# Fitting a minibinder to isopentenyl-diphosphate delta-isomerase

The starting design was a 79-residue minibinder that laid two helices against its target, an isopentenyl-diphosphate delta-isomerase from the bacterial candidate phyla. None of these binders was made or tested, and all structures and binding effects are computed predictions.

Target sequence: MVLLVNKNDEPQGFYDKFKAHREVKLHRAFSILIFNKKGQLLLQQRSKYKLIAPYLWSNTCCSHPLQGGLIGVIKEAQERLQEEMGFTCPLKLAFKFQYKVQYGYFFENEVDYVLIGKYEKNPKPNKKEALSWKWVNISALKEDIKQNPEKYTYWLKLILQNNAFKVA

Starting binder: DQEKKDRIEALIRAYEQEIKRILKFFPEEEGGTVDVTIRIRGDRASLTLRLRGVSEEAKEKLITNAESFLETLQEMARD

Folding the sequences together gives this model.
């Protein structure tokens, strides 16, 4: 299931996940970005079992929350971070944005909550969700996305290009 | 083709996760069961869904989810 929203990010009800992605329905998502004290971003490489954008490098963690309010979205995101990457930490909302993209049979059409946190230790990912991980310098990452855009998820590029983006 | 097999496996895993999410969101009040059989033979896919003791809301969501999953699975199998 996903939570459908209107253009003002107001809940419109629950909808079937596959239908929402086939019919290009606007729904809520979150994207987690974890930074260490050196200002490096934790990336994951999405597993072959990810329905959307398998094998691509992406921000630390993302998913589709069902919670209607920000406190609940943050709680869901912290739980998903633990499940997927083997750790959790306090998160805060940095900004929201909307985007559309197609990957194979599915479209993402999302109001994406960009959530930021800090963590110093290396993750212990669930290998069914993430194949690999690395800490990257933002400047080097932006350059590599420019040179090798096919290696990275579309929403990671948009997050880094957003005027509201700041290294935590 | 290994890429096609991986995409189908990813879809099946996503379907399994959705069943669990629906049941968690619409909990059964009394012991109930959800049984799924998926068959893929060549370019054809089929699904059997057996529901016992689930709420009407969960049943509606589970049926809709199974139908949308099967439609997508059939497209992948033909591709």
């Amino acid at each position: 299931m996903v939570l459908l929203v209107n253009k003002n990010d107001e809940p419109q009800g629950f909808y079937d996940k596959f239908k929402a992605h086939r019919e290009v329905k606007l729904h809520r998502a979150f994207s987690i970005l974890i930074f260490n004290k050196k200002g490096q971003l934790l990336l994951q490489q999405r597993s072959k079992y990810k329905l959307i954008a398998p094998y691509l490098w992406s921000n630390t963690c993302c998913s589709h929350p069902l919670q209607g309010g920000l406190i609940g979205v943050i709680k869901e995101a912290q739980e998903r971070l633990q499940e997927e990457m083997g750790f959790t930490c306090p998160l805060k909302l940095a900004f929201k944005f909307q985007y559309k993209v197609q990957y194979g049979y599915f479209f993402e059409n999302e109001v994406d909550y960009v959530l930021i946190g800090k963590y110093e230790k290396n993750p212990k990912p669930n290998k069914k969700e993430a194949l690999s991980w690395k800490w990257v310098n933002i400047s080097a990452l932006k350059e590599d996305i420019k040179q090798n855009p096919e290696k990275y998820t579309y929403w990671l590029k948009l997050i880094l290009q957003n005027n509201a983006f700041k290294v935590a | 083709d290994q890429e096609k097999k991986d995409r189908i496996e990813a879809l099946i895993r996503a379907y399994e996760q959705e069943i669990k999410r629906i049941l968690k969101f619409f909990p059964e009040e009394e012991g109930g069961t959800v049984d799924v059989t998926i068959r893929i033979r060549g370019d054809r896919a089929s699904l059997t869904l057996r529901l016992r003791g689930v709420s009407e809301e969960a049943k509606e969501k589970l049926i809709t989810n199974a139908e949308s999953f099967l439609e997508t699975l059939q497209e992948m199998a033909r591709d």

Helix 1 ran from the target's Tyr49 and Leu51, past Lys17 and Phe18, to Met1, Phe14 and Leu66. Helix 2 followed the target's Asp16, Lys19 and Arg22 toward Tyr105 and Phe106. Both helices touched the target's Phe18, which met the binder's Leu11, Ala14, Tyr15, Asn65 and Phe69.

Each step made one or two substitutions in the template, meaning the best design up to that point, and was judged against it.

## Helix 1 and the surrounding surface

Step 1 changed the binder's Ala14 to Leu and Glu75 to Asp, and predicted binding stayed about the same. Ala14 on helix 1 had touched only the target's Phe18, whereas leucine also reached Lys17 and Leu51. On helix 2, the shorter Asp75 preserved the salt bridge to the target's Arg22. The extra packing brought no net benefit in this pairing, and neither substitution was kept.

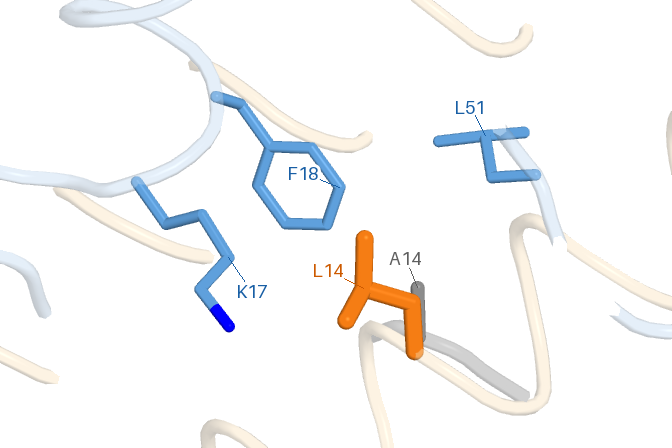
Ala14 to Leu near the target's Lys17, Phe18 and Leu51, with the old side chain in gray, the new one in orange and target residues in blue. Only one of the repeated predictions is pictured each time, with dashes for its possible hydrogen bonds; some don't hold up in repeat predictions, and the text doesn't count them.

Step 2 combined Ala14 to Glu with Glu29 to Asp, and the modelled interaction got stronger. Glu14 reached the same target residues as leucine had, but also formed a salt bridge with Lys17. Glutamate plausibly suits this spot because its methylenes can lie against nonpolar neighbors while its tip meets the lysine. The binder's Arg21, meanwhile, lost its contacts with the target's His64 and Leu66 and sat near the like charges of Lys17 and Arg80.

Binder position 29, in a loop, had no lasting target contact with either side chain. That made Glu14 the likelier contributor, though it was not tested alone. Both substitutions entered the template.

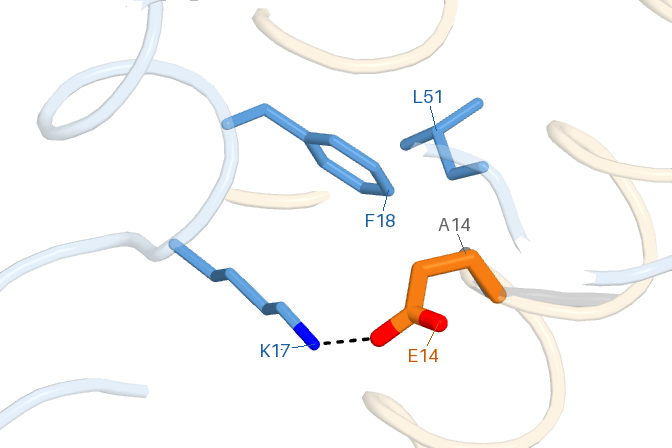
Ala14 to Glu beside the target's Lys17, Phe18 and Leu51.

In step 3, Asp6 to Leu near the start of helix 1 made no real difference to computed binding. Asp6 had initially hydrogen-bonded to the target's Tyr55, but held no stable contact in the current template. Leucine only grazed that tyrosine, and the binder's Arg7 lost a hydrogen bond to the backbone of the target's Leu51. Asp6 stayed.

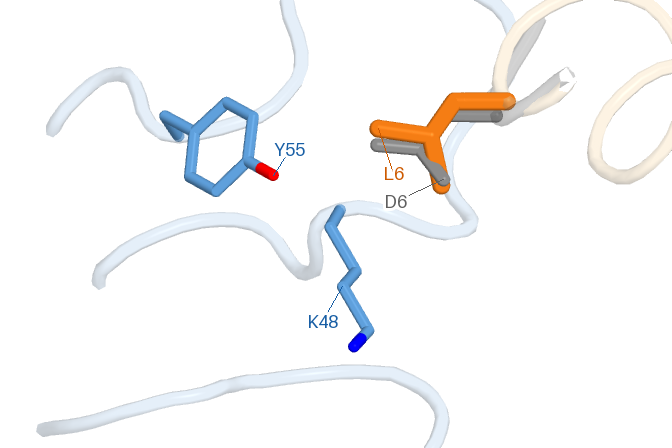
Asp6 to Leu with the target's Lys48 and Tyr55.

Step 4, Arg13 to Tyr on helix 1, was predicted to strengthen binding. In the template, the arginine lay against the target's Tyr49 and formed a salt bridge with Glu129. Tyrosine kept the Tyr49 contact, packed against Lys128 and Glu129, and hydrogen-bonded to the latter. The binder's Glu9 also picked up a salt bridge to the target's Lys48.

A neutral ring probably fitted this patch of mixed charge better, offering broad packing and a polar tip without placing a positive charge near Lys128. Tyr13 was carried forward.

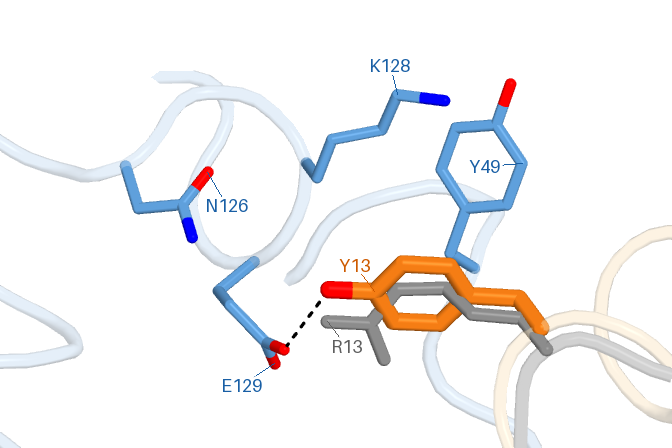
Arg13 to Tyr among the target's Tyr49, Asn126, Lys128 and Glu129.

Step 5 took Glu67 to Asp on helix 2, leaving predicted binding essentially level. Neither side chain engaged the target, so shortening the acid had no interaction to alter. The template retained Glu67.

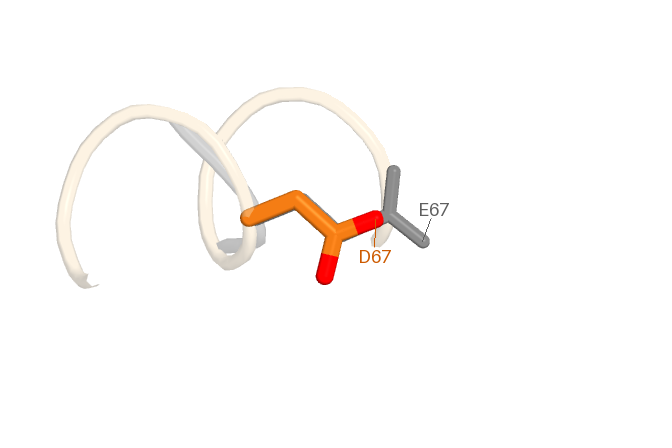
Glu67 to Asp, with no target residue close enough to be drawn.

With Asp35 to Asn in step 6, the modelled interaction was again about as strong as before. This position on the binder's first strand made no persistent contact with the target, charged or neutral, and the substitution was set aside.

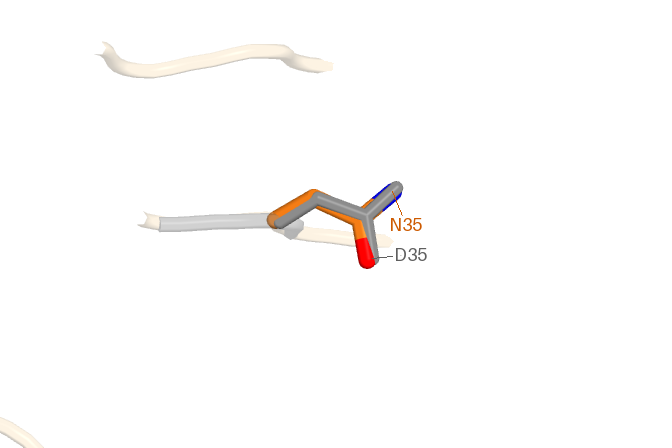
Asp35 to Asn, with no target residue near enough to appear.

## The face toward the target's Lys17 and Phe18

Step 7 paired Ala10 to Leu with Glu14 to Met, and computed binding fell sharply. Ala10 had nestled against the target's Tyr49 and Leu51, while Glu14 bridged to Lys17 and touched Phe18 and Leu51. The variant could not be placed reliably on the target, so its contacts were unknown.

Leucine may have been too large for the space at position 10, and methionine could not form the salt bridge. Losing that charge seems an incomplete explanation, since earlier designs had docked with Ala14 or Leu14, but the two effects could not be separated. Both substitutions were discarded.

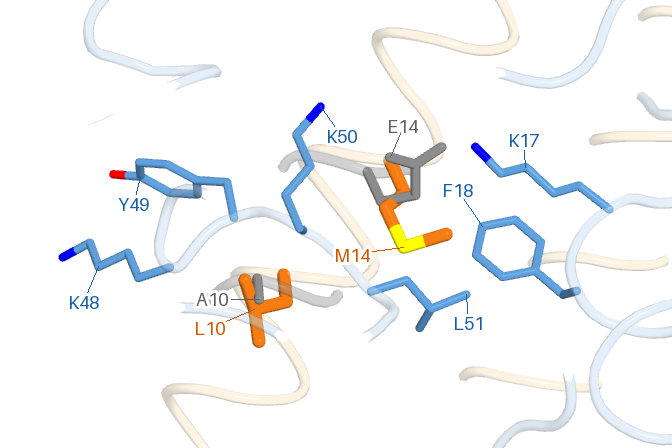
Ala10 to Leu and Glu14 to Met, with the target's Lys17, Phe18, Lys48, Tyr49, Lys50 and Leu51.

Step 8 changed Tyr15 to Leu on helix 1, and predicted binding was weaker. The tyrosine had rested against the target's Phe18, which leucine hardly reached. Farther away, the binder's Asp79 stopped packing against the target's Tyr105. A shorter, branched side chain apparently could not replace the ring's contact with Phe18, and Tyr15 remained.

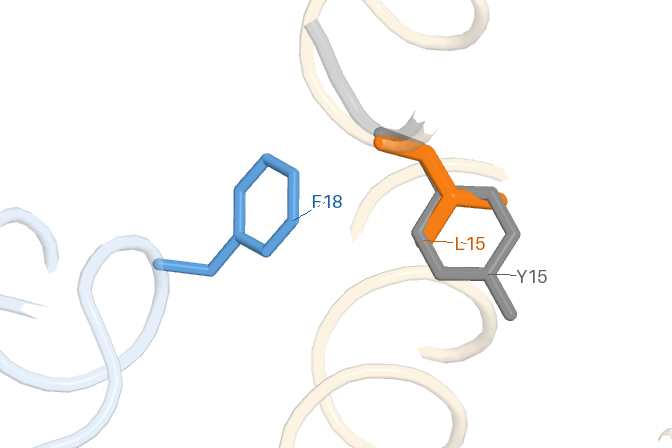
Tyr15 to Leu next to the target's Phe18.

In step 9, Glu18 to Arg on helix 1 was predicted to weaken binding severely. The binder's Glu18 had hydrogen-bonded to the backbone of the target's Met1 and lain against Lys17. With arginine, no dependable binding pose emerged. A longer, positive side chain would probably be repelled by Lys17 and could not accept a hydrogen bond as the carboxylate could. The template kept Glu18.

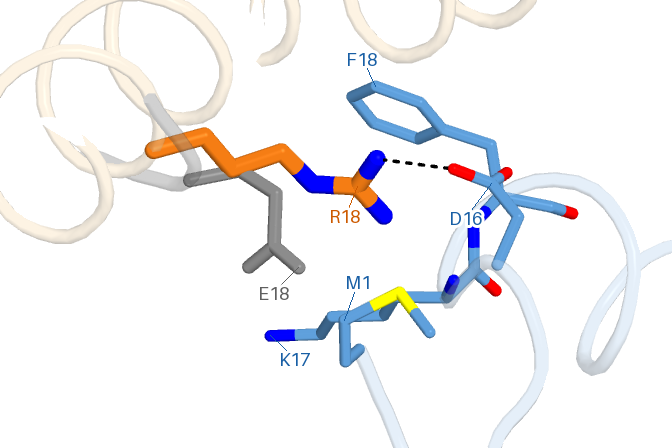
Glu18 to Arg near the target's Met1, Asp16, Lys17 and Phe18.

Step 10 brought Glu18 to Gln together with Lys61 to Val, and the modelled interaction got weaker. Glutamine preserved the hydrogen bond to the target's Met1 backbone and the packing with Lys17. Val61 on helix 2 still touched Met1, as lysine had. Further along that helix, however, Thr64 lost its packing with the target's Asp16, and Asn65 its packing with Phe18.

Removing a negative charge near Lys17 would fit both this result and the arginine one, but valine could also have disturbed helix 2. Neither substitution was retained.

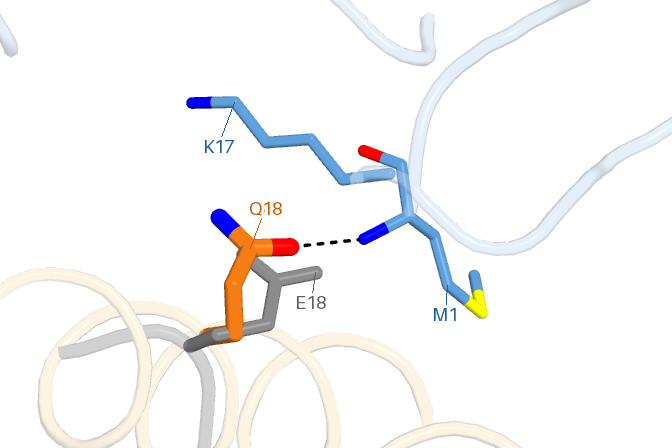
Glu18 to Gln beside the target's Met1 and Lys17.

Computed binding went down steeply in step 11, which changed Phe69 to Trp on helix 2. Either ring contacted the target's Phe18, but with tryptophan the binder's Tyr15 no longer did. Met76 also lost the target's Phe106, and Asp79 its packing with Tyr105. The larger indole probably crowded the space between the helices and shifted neighboring contacts out of reach. Phe69 stayed.

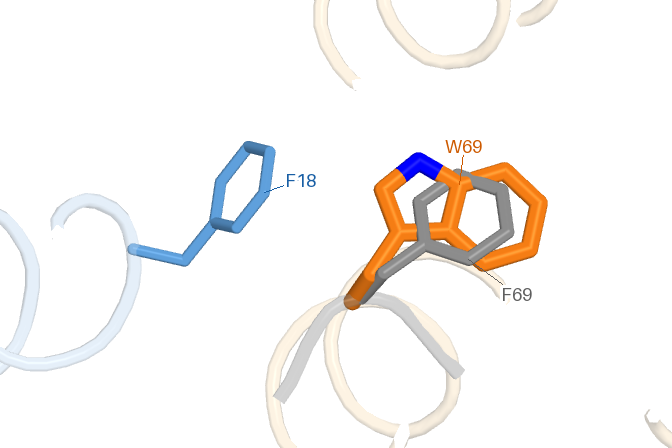
Phe69 to Trp against the target's Phe18.

Step 12 made two substitutions on helix 2, Lys61 to Glu and Asn65 to Ala, and was predicted to weaken binding. Position 61 continued to touch the target's Met1. Asn65 had hydrogen-bonded to the target's Asp16 and packed against Phe18, whereas alanine offered only a backbone hydrogen bond to Asp16.

A new salt bridge from the binder's Lys24 to the target's Glu79 did not rescue the design. Losing the asparagine side chain was a plausible cause, although the charge reversal at 61 may have contributed. The template was left as it was.

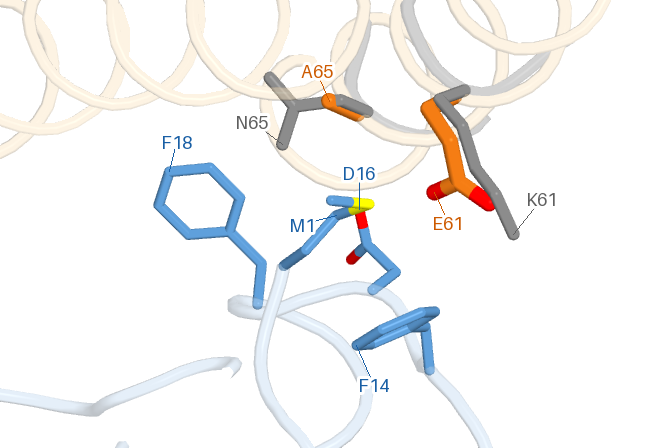
Asn65 to Ala and Lys61 to Glu, with the target's Met1, Phe14, Asp16 and Phe18.

Step 13 changed Leu11 to Tyr on helix 1, and computed binding went up. Leucine had packed against the target's Phe18 and Leu51. Tyrosine held both and extended to Phe106, while the binder's Thr72 gained contact with Tyr105. There was evidently room here for a longer aromatic side chain, which likely tied neighboring hydrophobic patches together. Tyr11 joined the template.

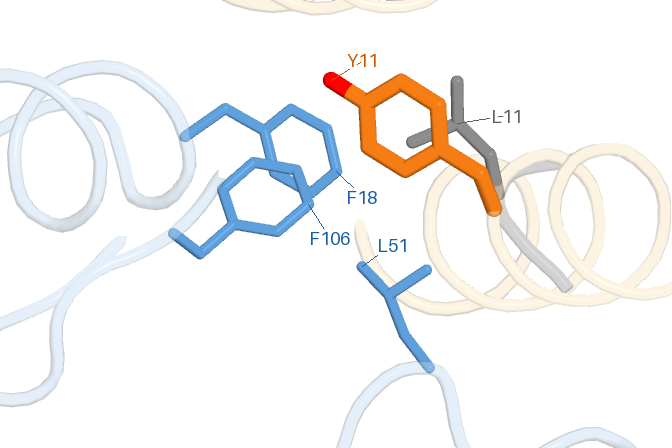
Leu11 to Tyr among the target's Phe18, Leu51 and Phe106.

For step 14, Tyr15 to Trp, predicted binding was weaker. Tryptophan touched the target's Phe18 just as tyrosine had, so the contacts did not explain the loss. Together with the leucine result, this suggested that position 15 needed tyrosine's particular size and shape. Tyr15 was kept.

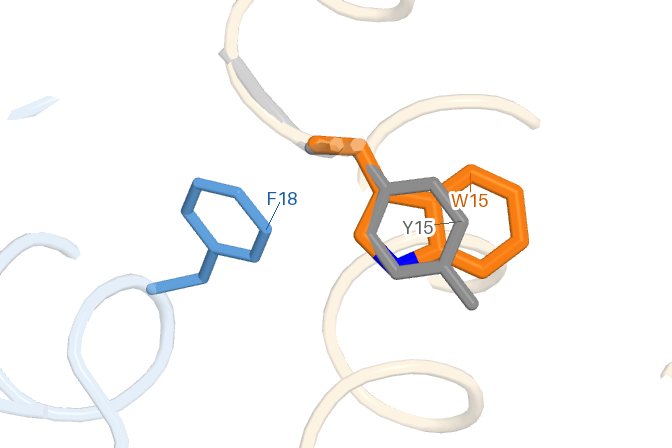
Tyr15 to Trp alongside the target's Phe18.

## The ends of the helices

Step 15 changed Glu75 to Trp near the end of helix 2, and the modelled interaction became much weaker. Tryptophan lay against the target's Arg22 but could not reproduce glutamate's salt bridge. The binder's Asn65 also lost its backbone hydrogen bond to the target's Asp16. Since Asp75 had kept the bridge and been tolerated in step 1, a negative charge seemed to be what this position needed. Glu75 remained.

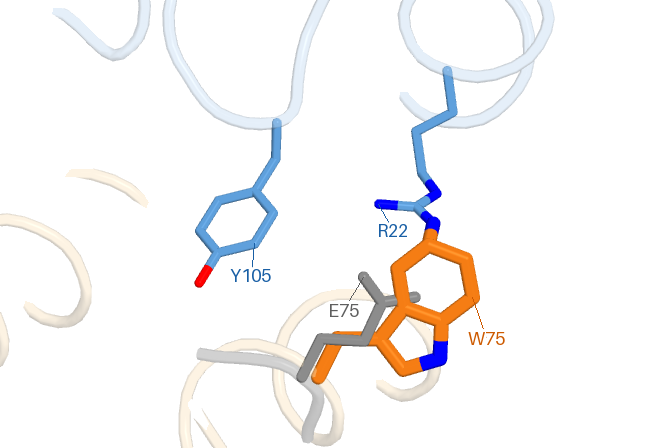
Glu75 to Trp with the target's Arg22 and Tyr105.

Step 16, Glu9 to Ala early in helix 1, left computed binding roughly where it was. Glutamate had been touching the target's Tyr49, and alanine lost that contact. It probably mattered little, perhaps because the binder's Ala10 and Tyr13 also covered that ring. The substitution was not adopted.

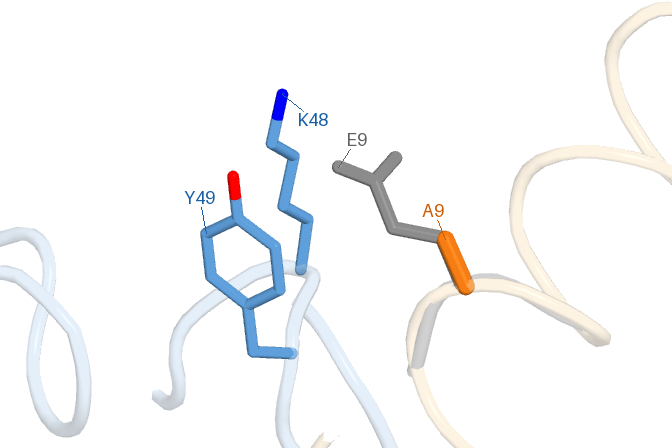
Glu9 to Ala near the target's Lys48 and Tyr49.

In step 17, Tyr11 to Leu and Phe25 to Arg together were predicted to weaken binding. Returning to leucine undid step 13, removing the contact with the target's Phe106 and that between the binder's Thr72 and Tyr105. At the far end of helix 1, Arg25 still touched the target's Met1 and Phe14 but missed Leu66, which phenylalanine had reached.

A charged group may suit that nonpolar patch poorly, but the reversal at position 11 could account for the decline by itself. The template kept both aromatic residues.

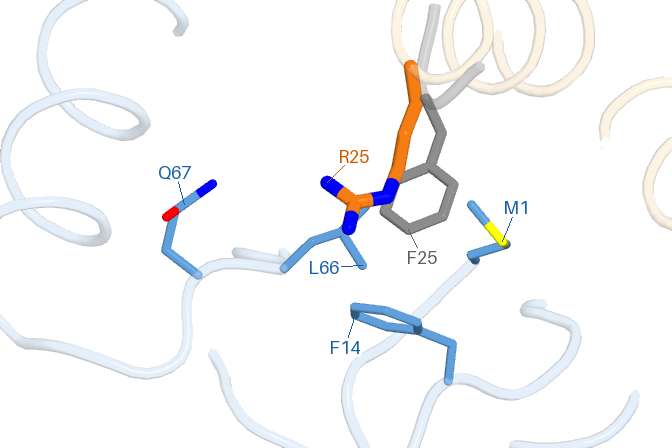
Phe25 to Arg with the target's Met1, Phe14, Leu66 and Gln67.

Step 18 reversed a charge on helix 1, Arg21 to Glu, with no appreciable change in predicted binding. Arginine had sat near the target's positively charged Lys17. Glutamate removed that pairing but found no stable partner, suggesting that any repulsion had been mild. Arg21 stayed.

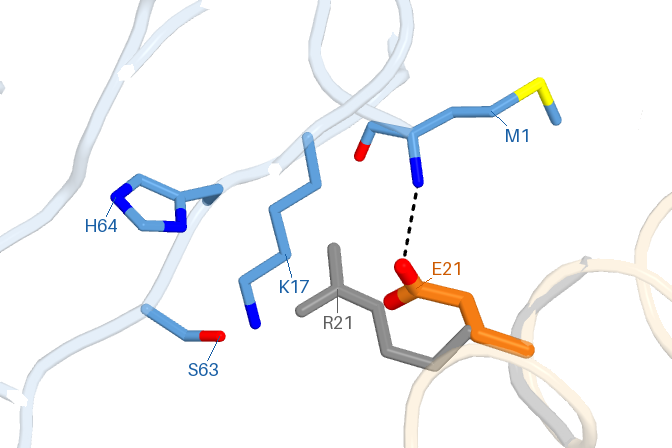
Arg21 to Glu near the target's Met1, Lys17, Ser63 and His64.

## What this target wants from a binder

The best design was the template set in step 13, and its predicted binding was far stronger than that of the start. It carried Leu11 to Tyr, Arg13 to Tyr, Ala14 to Glu and Glu29 to Asp, and its interface was modelled with confidence.

Final binder: DQEKKDRIEAYIYEYEQEIKRILKFFPEDEGGTVDVTIRIRGDRASLTLRLRGVSEEAKEKLITNAESFLETLQEMARD

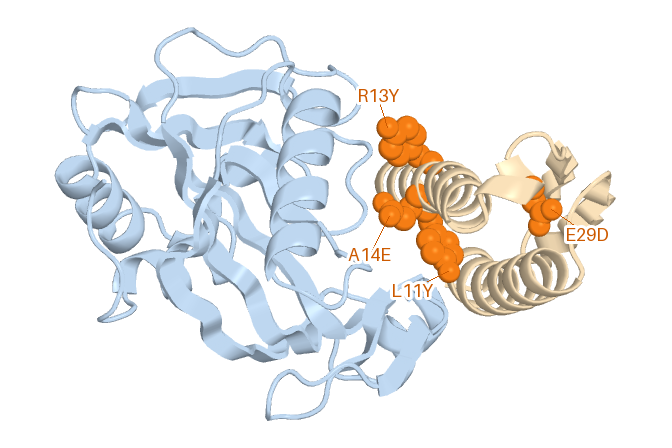
The whole final complex, with the target in pale blue, the binder in pale orange and side chains that differ from the start as orange spheres.

The predictions favored closely fitted aromatic rings around the target's Phe18: tyrosine at binder position 11, reaching Leu51 and Phe106, tyrosine at 15 and phenylalanine at 69. They also favored Tyr13 against the target's Tyr49, Lys128 and Glu129. The binder's Phe25 covered the nonpolar patch at Met1, Phe14 and Leu66, and Met76 covered Tyr105 and Phe106, though neither was varied alone.

Around that core, the preferred designs matched the target's positive charges with acids, placing Glu14 and Glu18 by Lys17 and Glu75 against Arg22. They also kept a small Ala10 against the target's Tyr49 and a hydrogen-bonding Asn65 at Asp16, although the evidence for positions 10, 14 and 65 came from paired substitutions. The changes tried at binder positions 6, 9, 21, 35 and 67 made little predicted difference.

The models argued against leucine or tryptophan at position 15, and most strongly against arginine at 18, tryptophan at 69 or 75, and the combination of Leu10 with Met14. Extra bulk was favored where it reached new target surface while leaving the central packing and charge pairs intact.